The target was a MOSC domain-containing protein.

Target sequence: MATIVELAYYPVKSCAPTAAGSVTIAPAGPSHDRAFLVTDPDGDYQTQRALPRLAVIRPAVSDDGTTLTLDAPDVEPCAVPIDVTGPRRPVTLFGEHFTGIDQGAPVAEWLATVLGGQYRLVRVPPEHERVTKGAVDGTASYADSAPLMLLSRASLESLNARLTAVGQPALPMRRFRANLVVDGWDAPFTEDRLRRFRVGDTELAFAKRCLRCAVVTVDQDTGRKQGPEPLRTLATFRRDSGGVAFGVKLSVLRGGKVSVGDELQVDAWGDAR

Starting minibinder sequence: SEEYIDNLAFYLLLNVDTLSEETFNRLISELRSAIAASDSEAAFDWAQFAEDIAGLFRFSLEERRAAAGQ

Here is the predicted structure of the unmutated complex.
């Protein structure tokens, strides 16, 4: 039986996770997940691909949901009163056009200090509409392509065995930016066959395989690019349908609370492809 | 074809540490041309993946040159 062993959400896209003992799952994912986005002055999104230093920005949302704190090495933390009512401005994400609420000059100055250059922080507005396409469609705030990503410990152990066999260091789960980490399946890549499952009252469905890009080559603790691993090693055994697959993306059929230690109740399995 | 694009992209990725700059530049140009000529219905963003591979090659080339004292 598989159980949830880690939960995380990512308040700011491409920035560090917040680990959690439990989360409330809504259609757009865990509360606050990718609710904020760093853009350039024109509203174009920024990711670790161009700005690996995004990885070392540690956001935290206060318990009452009213303040975002950003921390990073060698700078004083910045506290941001979260604005959900201000003027909307255009935002571009993966070539699609959305809006965001600019969170103001103090955090923009802080971002300039950490990242070097001119950036804005925007928050997803309450009226946000987005369809994320997959085997089951969903929605998301500013996440890449789905509200949730799941990876098993067995899959990471399989990758790490291959990395160490070729003289490369084992990698932490953090490298892969999962929302849900599961344990209890003996076989690696069992999650590729998930189609529909429940965790308590929460119901989730397979959207697509998680196709990995150069972001997995960024060290999430240092914010530095490091050669081709694990992308190159994944390419030797996880090539499938035009990319390398590691983990699965999920859509939300019914929201609810999910906690570390909860079991998965699988309602439908599919083929590994 | 997408099979050609797939095979060339992964050949380049698997060999980023050993290909010469001349060979890599020739093959990445061929990959880019094949992607540009293909149907854009592919679920996977081959154009971005090719640019990711090119970035990894530049990193590798700089590392190789640093190790050689150049």
């Amino acid at each position: 039986m598989a159980t949830i062993v880690e939960l995380a959400y990512y308040p700011v896209k491409s920035c560090a996770p917040t680990a959690a003992g439990s989360v409330t799952i809504a259609p757009a994912g865990p509360s606050h997940d990718r609710a904020f986005l760093v853009t350039d002055p024109d509203g174009d999104y920024q990711t670790q691909r161009a700005l690996p230093r995004l990885a070392v920005i540690r956001p935290a949302v206060s318990d009452d949901g009213t303040t975002l704190t950003l921390d990073a090495p060698d700078v004083e933390p910045c506290a941001v009163p979260i604005d959900v009512t201000g003027p909307r401005r255009p935002v571009t994400l993966f070539g699609e056009h959305f809006t965001g609420i600019d969170q103001g000059a103090p955090v923009a100055e802080w971002l300039a200090t950490v990242l070097g250059g001119q950036y804005r922080l925007v928050r997803v507005p309450p009226e946000h509409e987005r369809v994320t396409k997959g085997a089951v469609d969903g929605t998301a705030s500013y996440a890449d392509s789905a509200p949730l990503m799941l990876l098993s410990r067995a899959s990471l152990e399989s990758l790490n065995a291959r990395l160490t066999a070729v003289g490369q260091p084992a990698l932490p789960m953090r490298r892969f930016r999962a929302n849900l980490v599961v344990d209890g399946w003996d076989a690696p890549f069992t999650e590729d066959r998930l189609r529909r499952f429940r965790v308590g009252d929460t119901e989730l469905a397979f959207a697509k395989r998680c196709l990995r890009c150069a972001v997995v080559t960024v060290d999430q603790d240092t914010g530095r690019k490091q050669g081709p691993e694990p992308l190159r090693t994944l390419a030797t055994f996880r090539r499938d349908s035009g990319g390398v697959a590691f983990g699965v993306k999920l859509s939300v059929l019914r929201g609810g609370k999910v906690s570390v230690g909860d079991e998965l109740q699988v309602d439908a399995w599919g083929d590994a492809r | 074809s997408e099979e050609y694009i797939d095979n060339l992209a992964f050949y380049l990725l698997l060999n980023v540490d050993t290909l010469s700059e001349e060979t890599f530049n020739r093959l990445i140009s061929e990959l880019r041309s094949a992607i540009a000529a293909s149907d854009s219905e592919a679920a996977f963003d081959w154009a971005q993946f090719a640019e990711d591979i090119a970035g990894l090659f530049r990193f590798s080339l700089e590392e190789r040159r640093a190790a050689a004292g150049q």

Every structure and outcome here reflects a computer prediction of the interface, and none was measured at the bench.

The first mutant combined D6M and F59V and was predicted to be severely damaging. In the starting binder, Asp6 formed a salt bridge with the target's Arg239, while Phe59 rested against the target's loop residues Gln226 and Gly227. Methionine has no charge, and valine has less reach than phenylalanine. The mutant could not be placed reliably on the target, so neither substitution could be singled out.

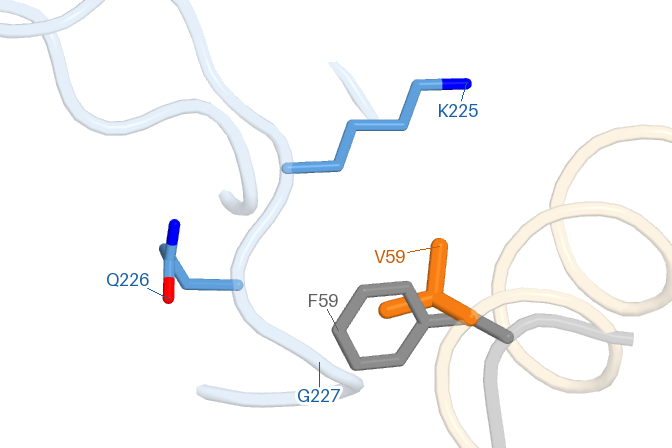
F59V near target residues Lys225, Gln226 and Gly227, with the old side chain gray, the new one orange and the target's residues blue. Throughout, dashed lines are the polar contacts of just the one model drawn; the discussion ignores those that don't recur across predictions.

Together, F10Y, V16L and F59Q were also predicted to be severely damaging. The binder's Phe10, in helix 1, had lain against target residues Ala235, Arg239, Gly243 and Val244, and its loop residue Val16 had met the target's Pro228. The substitutions enlarged both side chains and replaced the ring at position 59 with a polar amide. No dependable arrangement of the complex emerged to show which mattered.

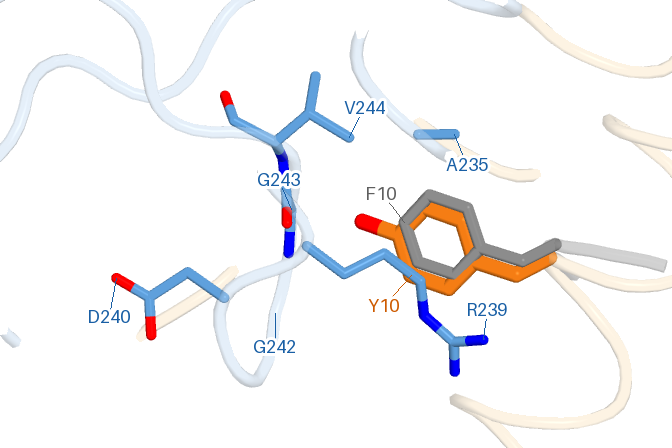
F10Y beside target residues Ala235, Arg239, Gly243 and Val244.

A mutant carrying F10L, V16A and D52N was predicted to be highly damaging. Leu10 kept the target's Ala235 and Arg239 but lost Gly243 and Val244, and Ala16 had no stable partner. Asn52 preserved a hydrogen bond to the target's Ala214 backbone but, being neutral, gave up the salt bridge to its Arg49. The binder also shifted, so the damage may have reflected several losses at once.

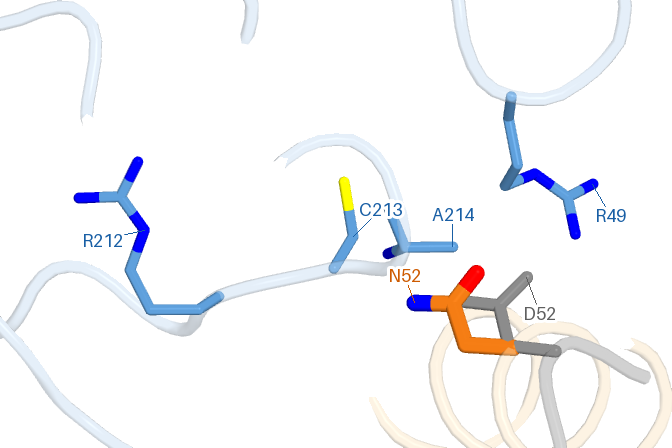
D52N with target residues Arg49, Cys213 and Ala214.

Pairing L13E with Q48R was predicted to be severely damaging, and the starting design remained the current lead. Leu13 had contacted the target's Leu231 and Arg232, and Gln48 its Arg49. A carboxylate beside a leucine and an arginine beside another arginine could each be unfavorable, but the mutant's placement was too uncertain to confirm either idea.

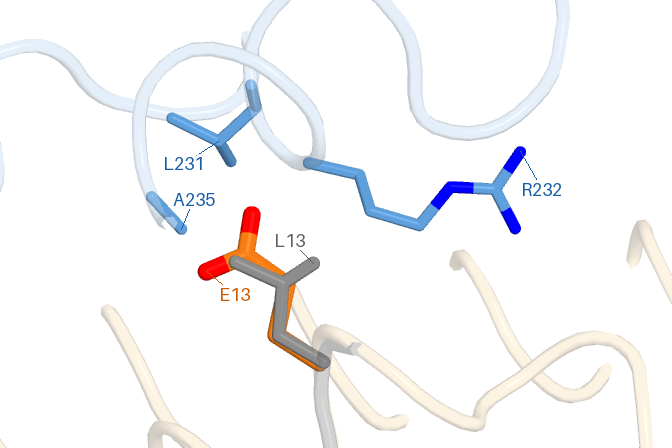
L13E, with the mutant laid onto the earlier design's pose, near target residues Leu231, Arg232 and Ala235.

The combination of F10P and F49W was predicted to be advantageous and became the current lead. Phe49, in binder helix 3, had only grazed the target's Arg212 and Leu231. Trp49 settled against target residues Leu231 and Gly243 and hydrogen-bonded to the Gly242 backbone, as an indole NH can and a phenyl ring cannot. Pro10 touched only the target's Arg239, and the salt bridge from the binder's Asp6 disappeared. Since proline usually strains a helix, tryptophan seemed the likelier source of the gain, though this mutant did not separate them.

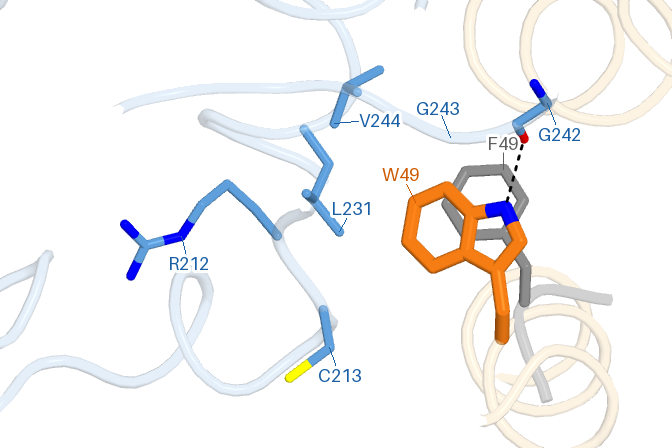
F49W among target residues Leu231, Gly242 and Gly243.

Against this new lead, W46Y, W49F and G69R were predicted to be damaging. Tyr46 kept contact with the target's Gly242 and added Ser241, while binder position 69 had no lasting contact before or after. Phe49 lost both the target's Leu231 and the hydrogen bond to its Gly242 backbone. That was a plausible cause, although the other substitutions could have contributed.

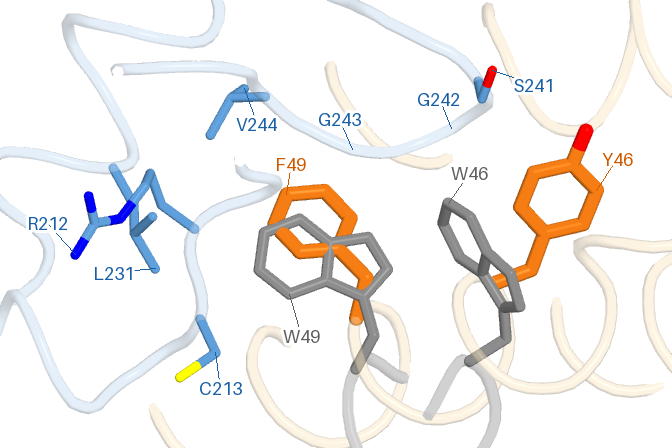
W49F and W46Y near target residues Leu231, Ser241, Gly242 and Gly243.

L14S with D45V was likewise predicted to be damaging. The binder's Leu14 had leaned on the target's Ala235, whereas the small, polar serine merely brushed Arg232. Val45 gained a contact with the target's Leu211, where aspartate had had no consistent partner. Either this new hydrophobic contact failed to repay the loss of leucine, or removing the aspartate carried its own cost.

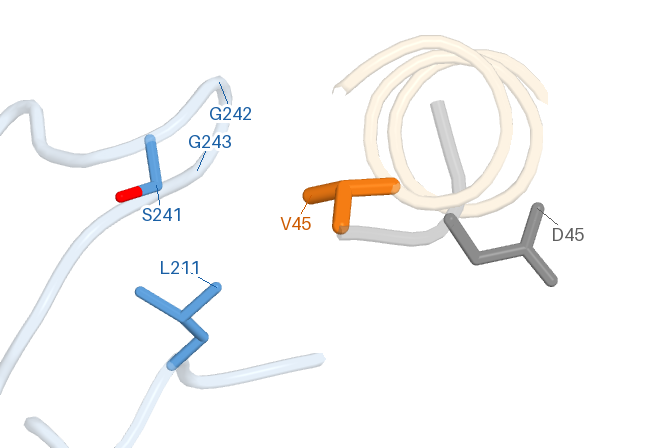
D45V, with the old binder laid onto the new pose, near target residues Leu211, Ser241 and Gly242.

The prediction for A42V with W49F was damaging as well. Neither alanine nor valine at binder position 42 engaged the target consistently. Phe49 touched the target's Cys213 and Gly243 but again lacked the Leu231 contact and the backbone hydrogen bond. Two setbacks sharing this reversal strengthened the case for tryptophan, though neither tested it alone.

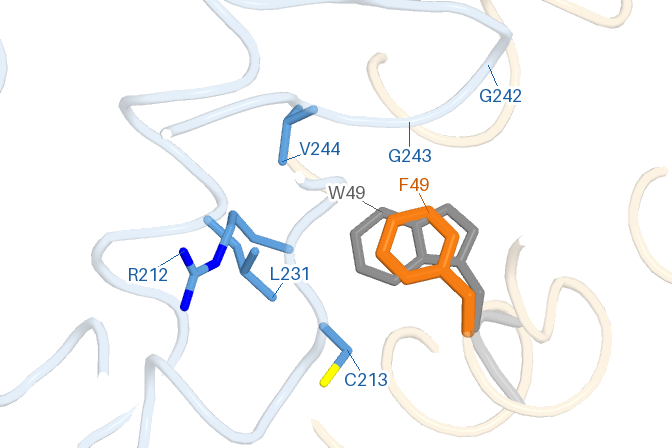
W49F beside target residues Cys213, Leu231, Gly242 and Gly243.

On its own, L13I was predicted to be advantageous, and it joined Pro10 and Trp49 in the current lead. Leu13 had been touching Leu231 and Ala235 on a target helix, and Ile13 lay against Arg232 instead. The binder's Trp46 also picked up the target's Ser241. Isoleucine is the same size as leucine but branches closer to the backbone, which suggested a better fit of shape with little change in chemistry.

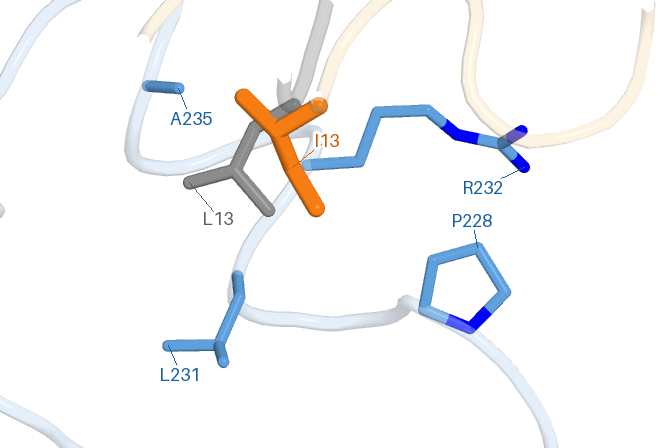
L13I facing target residues Pro228, Leu231, Arg232 and Ala235.

The mutant with E2Q and F59L was predicted to be highly damaging. Glu2 had only skimmed the target's Ser241, so glutamine gave up little direct contact. Phe59 had spanned the target's Lys225, Gln226 and Gly227, whereas leucine reached only Lys225. Other contacts came and went, including a loss of those made by the binder's Ala42 and Asp45. A flat ring may have covered the target loop better than a branched side chain could.

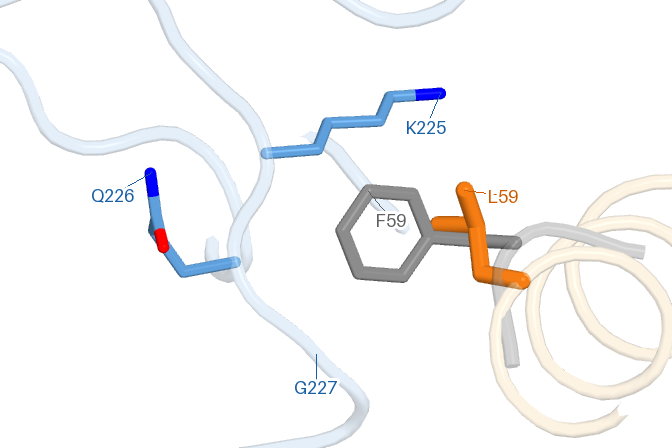
F59L alongside target residues Lys225, Gln226 and Gly227.

Introducing V16I, A42H and W46Q was predicted to be damaging. Ile16 still met the target's Pro228, and His42 its Ser241. Gln46, however, hardly reached the target's Ser241 and Gly242, which the broad tryptophan ring had covered. The binder's Asp6 and Trp49 gained hydrogen bonds to the Gly242 backbone, but these apparently did not make up for the lost packing.

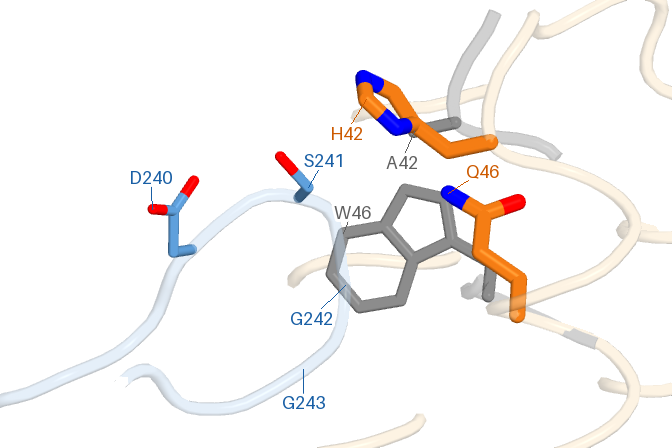
W46Q and A42H near target residues Asp240, Ser241, Gly242 and Gly243.

A42H alone was predicted to be tolerated, with essentially no change, and the current lead kept its alanine. Both side chains contacted the target's Ser241, so there seemed to be room for a larger residue but no reward. This pointed to W46Q or V16I as the source of the preceding setback, with the contacts favoring W46Q as the explanation.

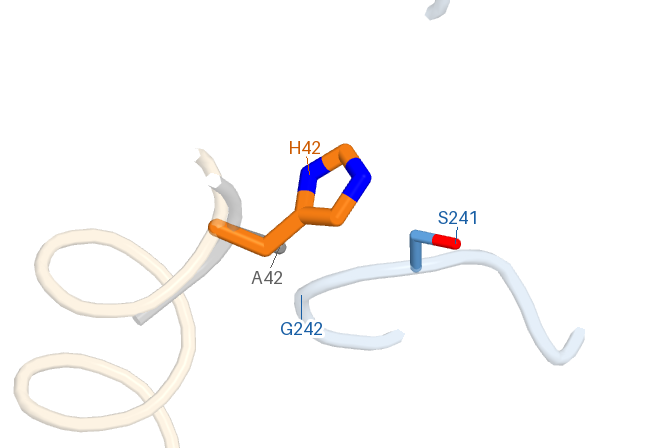
A42H next to target residues Ser241 and Gly242.

The single substitution D45L was predicted to be severely damaging. In the current lead, Asp45 sat against the target's Leu211 and Gly242. Leucine made only glancing contact with Leu211, and the binder's Ala42 and Trp46 both lost the target's Ser241. A nearby target leucine was evidently not reason enough to make this position hydrophobic. As the earlier valine mutant had hinted, the short, polar aspartate may have suited this spot better.

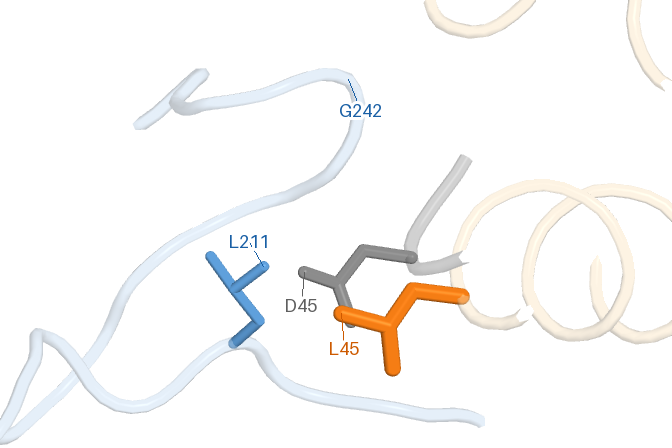
D45L with target residues Leu211 and Gly242.

F59Q, tested by itself, was also predicted to be severely damaging. Once a flexible amide replaced the ring lying across the target's Lys225, Gln226 and Gly227, the binder could no longer be positioned with confidence. This isolated the importance of Phe59 and suggested that its removal had contributed to the earlier setbacks involving valine, glutamine and leucine there.

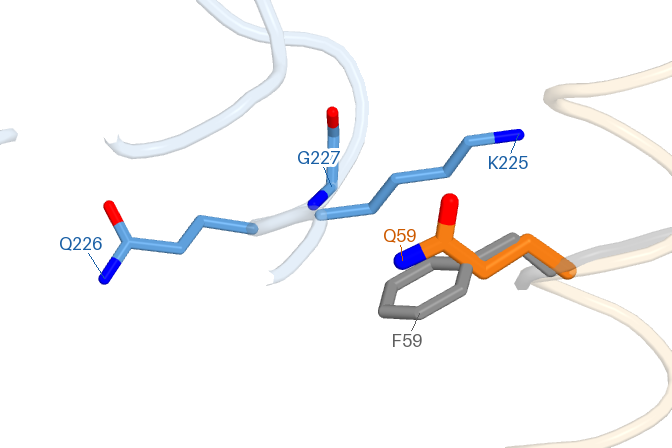
F59Q by target residues Lys225, Gln226 and Gly227.

N7Q, P10F and Q48F were together predicted to be advantageous, and all three entered the current lead. Binder position 7 had no stable target contact either way. The restored Phe10 reached the target's Ala235 and Gly243 as well as Arg239, and removing proline probably steadied helix 1. Phe48 lay against the target's Arg49 and Phe94, where glutamine had only grazed Arg49. An aromatic ring can pair well with both a guanidinium group and another ring, but the gain could not be assigned to one substitution.

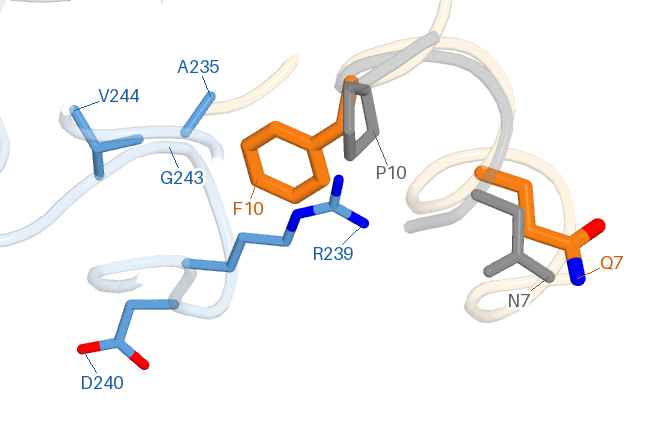
P10F and N7Q near target residues Ala235, Arg239 and Gly243.

F10Y alone was predicted to be tolerated, making no real difference, and was not carried forward. Tyr10 kept the target's Arg239 and Gly243, lost Ala235, and hydrogen-bonded to the backbones of Asp240 and Gly243. Meanwhile, the binder's Glu2 lost its hydrogen bond to the target's Ser241. The gains and losses appeared to cancel, making F59Q a likelier culprit than F10Y in the second mutant.

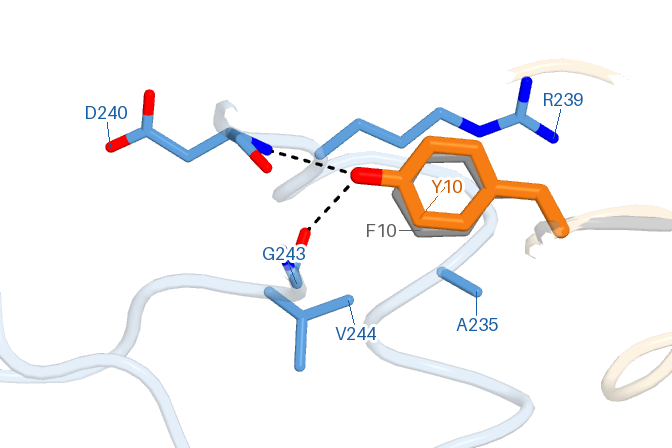
F10Y among target residues Ala235, Arg239, Asp240 and Gly243.

The best design overall therefore carried N7Q, L13I, Q48F and F49W, with position 10 back at its original phenylalanine. Relative to the start, this combination was predicted to be highly advantageous, and its interface was modelled with confidence.

Final minibinder sequence: SEEYIDQLAFYLILNVDTLSEETFNRLISELRSAIAASDSEAAFDWAFWAEDIAGLFRFSLEERRAAAGQ

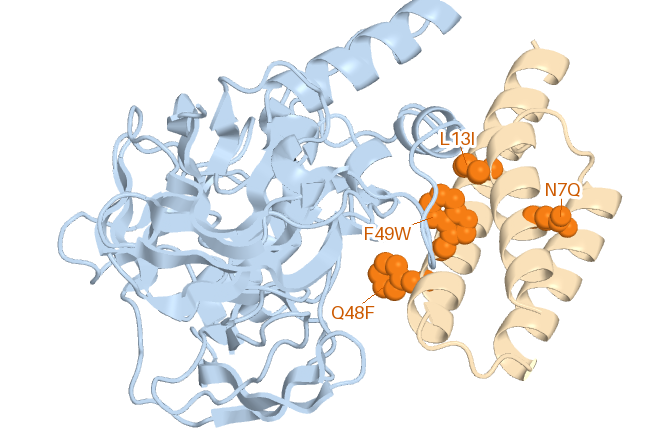
The whole final complex, with the target pale blue, the binder pale orange and the side chains that differ from the start shown as orange spheres.

For this target, the predictions favored a binder that laid aromatic side chains from helix 3 against the target's loops. The clearest case was Phe59, across target residues Lys225 to Gly227. Support for Trp46 and Trp49, along the target's Ser241 to Val244, and for Phe48, beside its Arg49 and Phe94, came from combined substitutions and was less direct. On binder helix 1, the predictions favored phenylalanine or tyrosine at position 10, against the target's Arg239, and isoleucine at position 13, against its Leu231 and Arg232.

Acidic binder residues complemented these rings. Asp45 was much preferred to leucine beside the target's Leu211 and Gly242. Asp52 and Asp17 formed salt bridges with the target's Arg49 and Arg232, respectively, although Asp52 was never changed alone and Asp17 was never changed at all. Binder position 42 accepted either alanine or histidine. The predictions argued against replacing Phe59 or making position 45 hydrophobic and, more tentatively, against shrinking the tryptophans or placing glutamate at 13 and arginine at 48. Extra hydrogen bonds did not reliably improve a design when packing was lost along the way.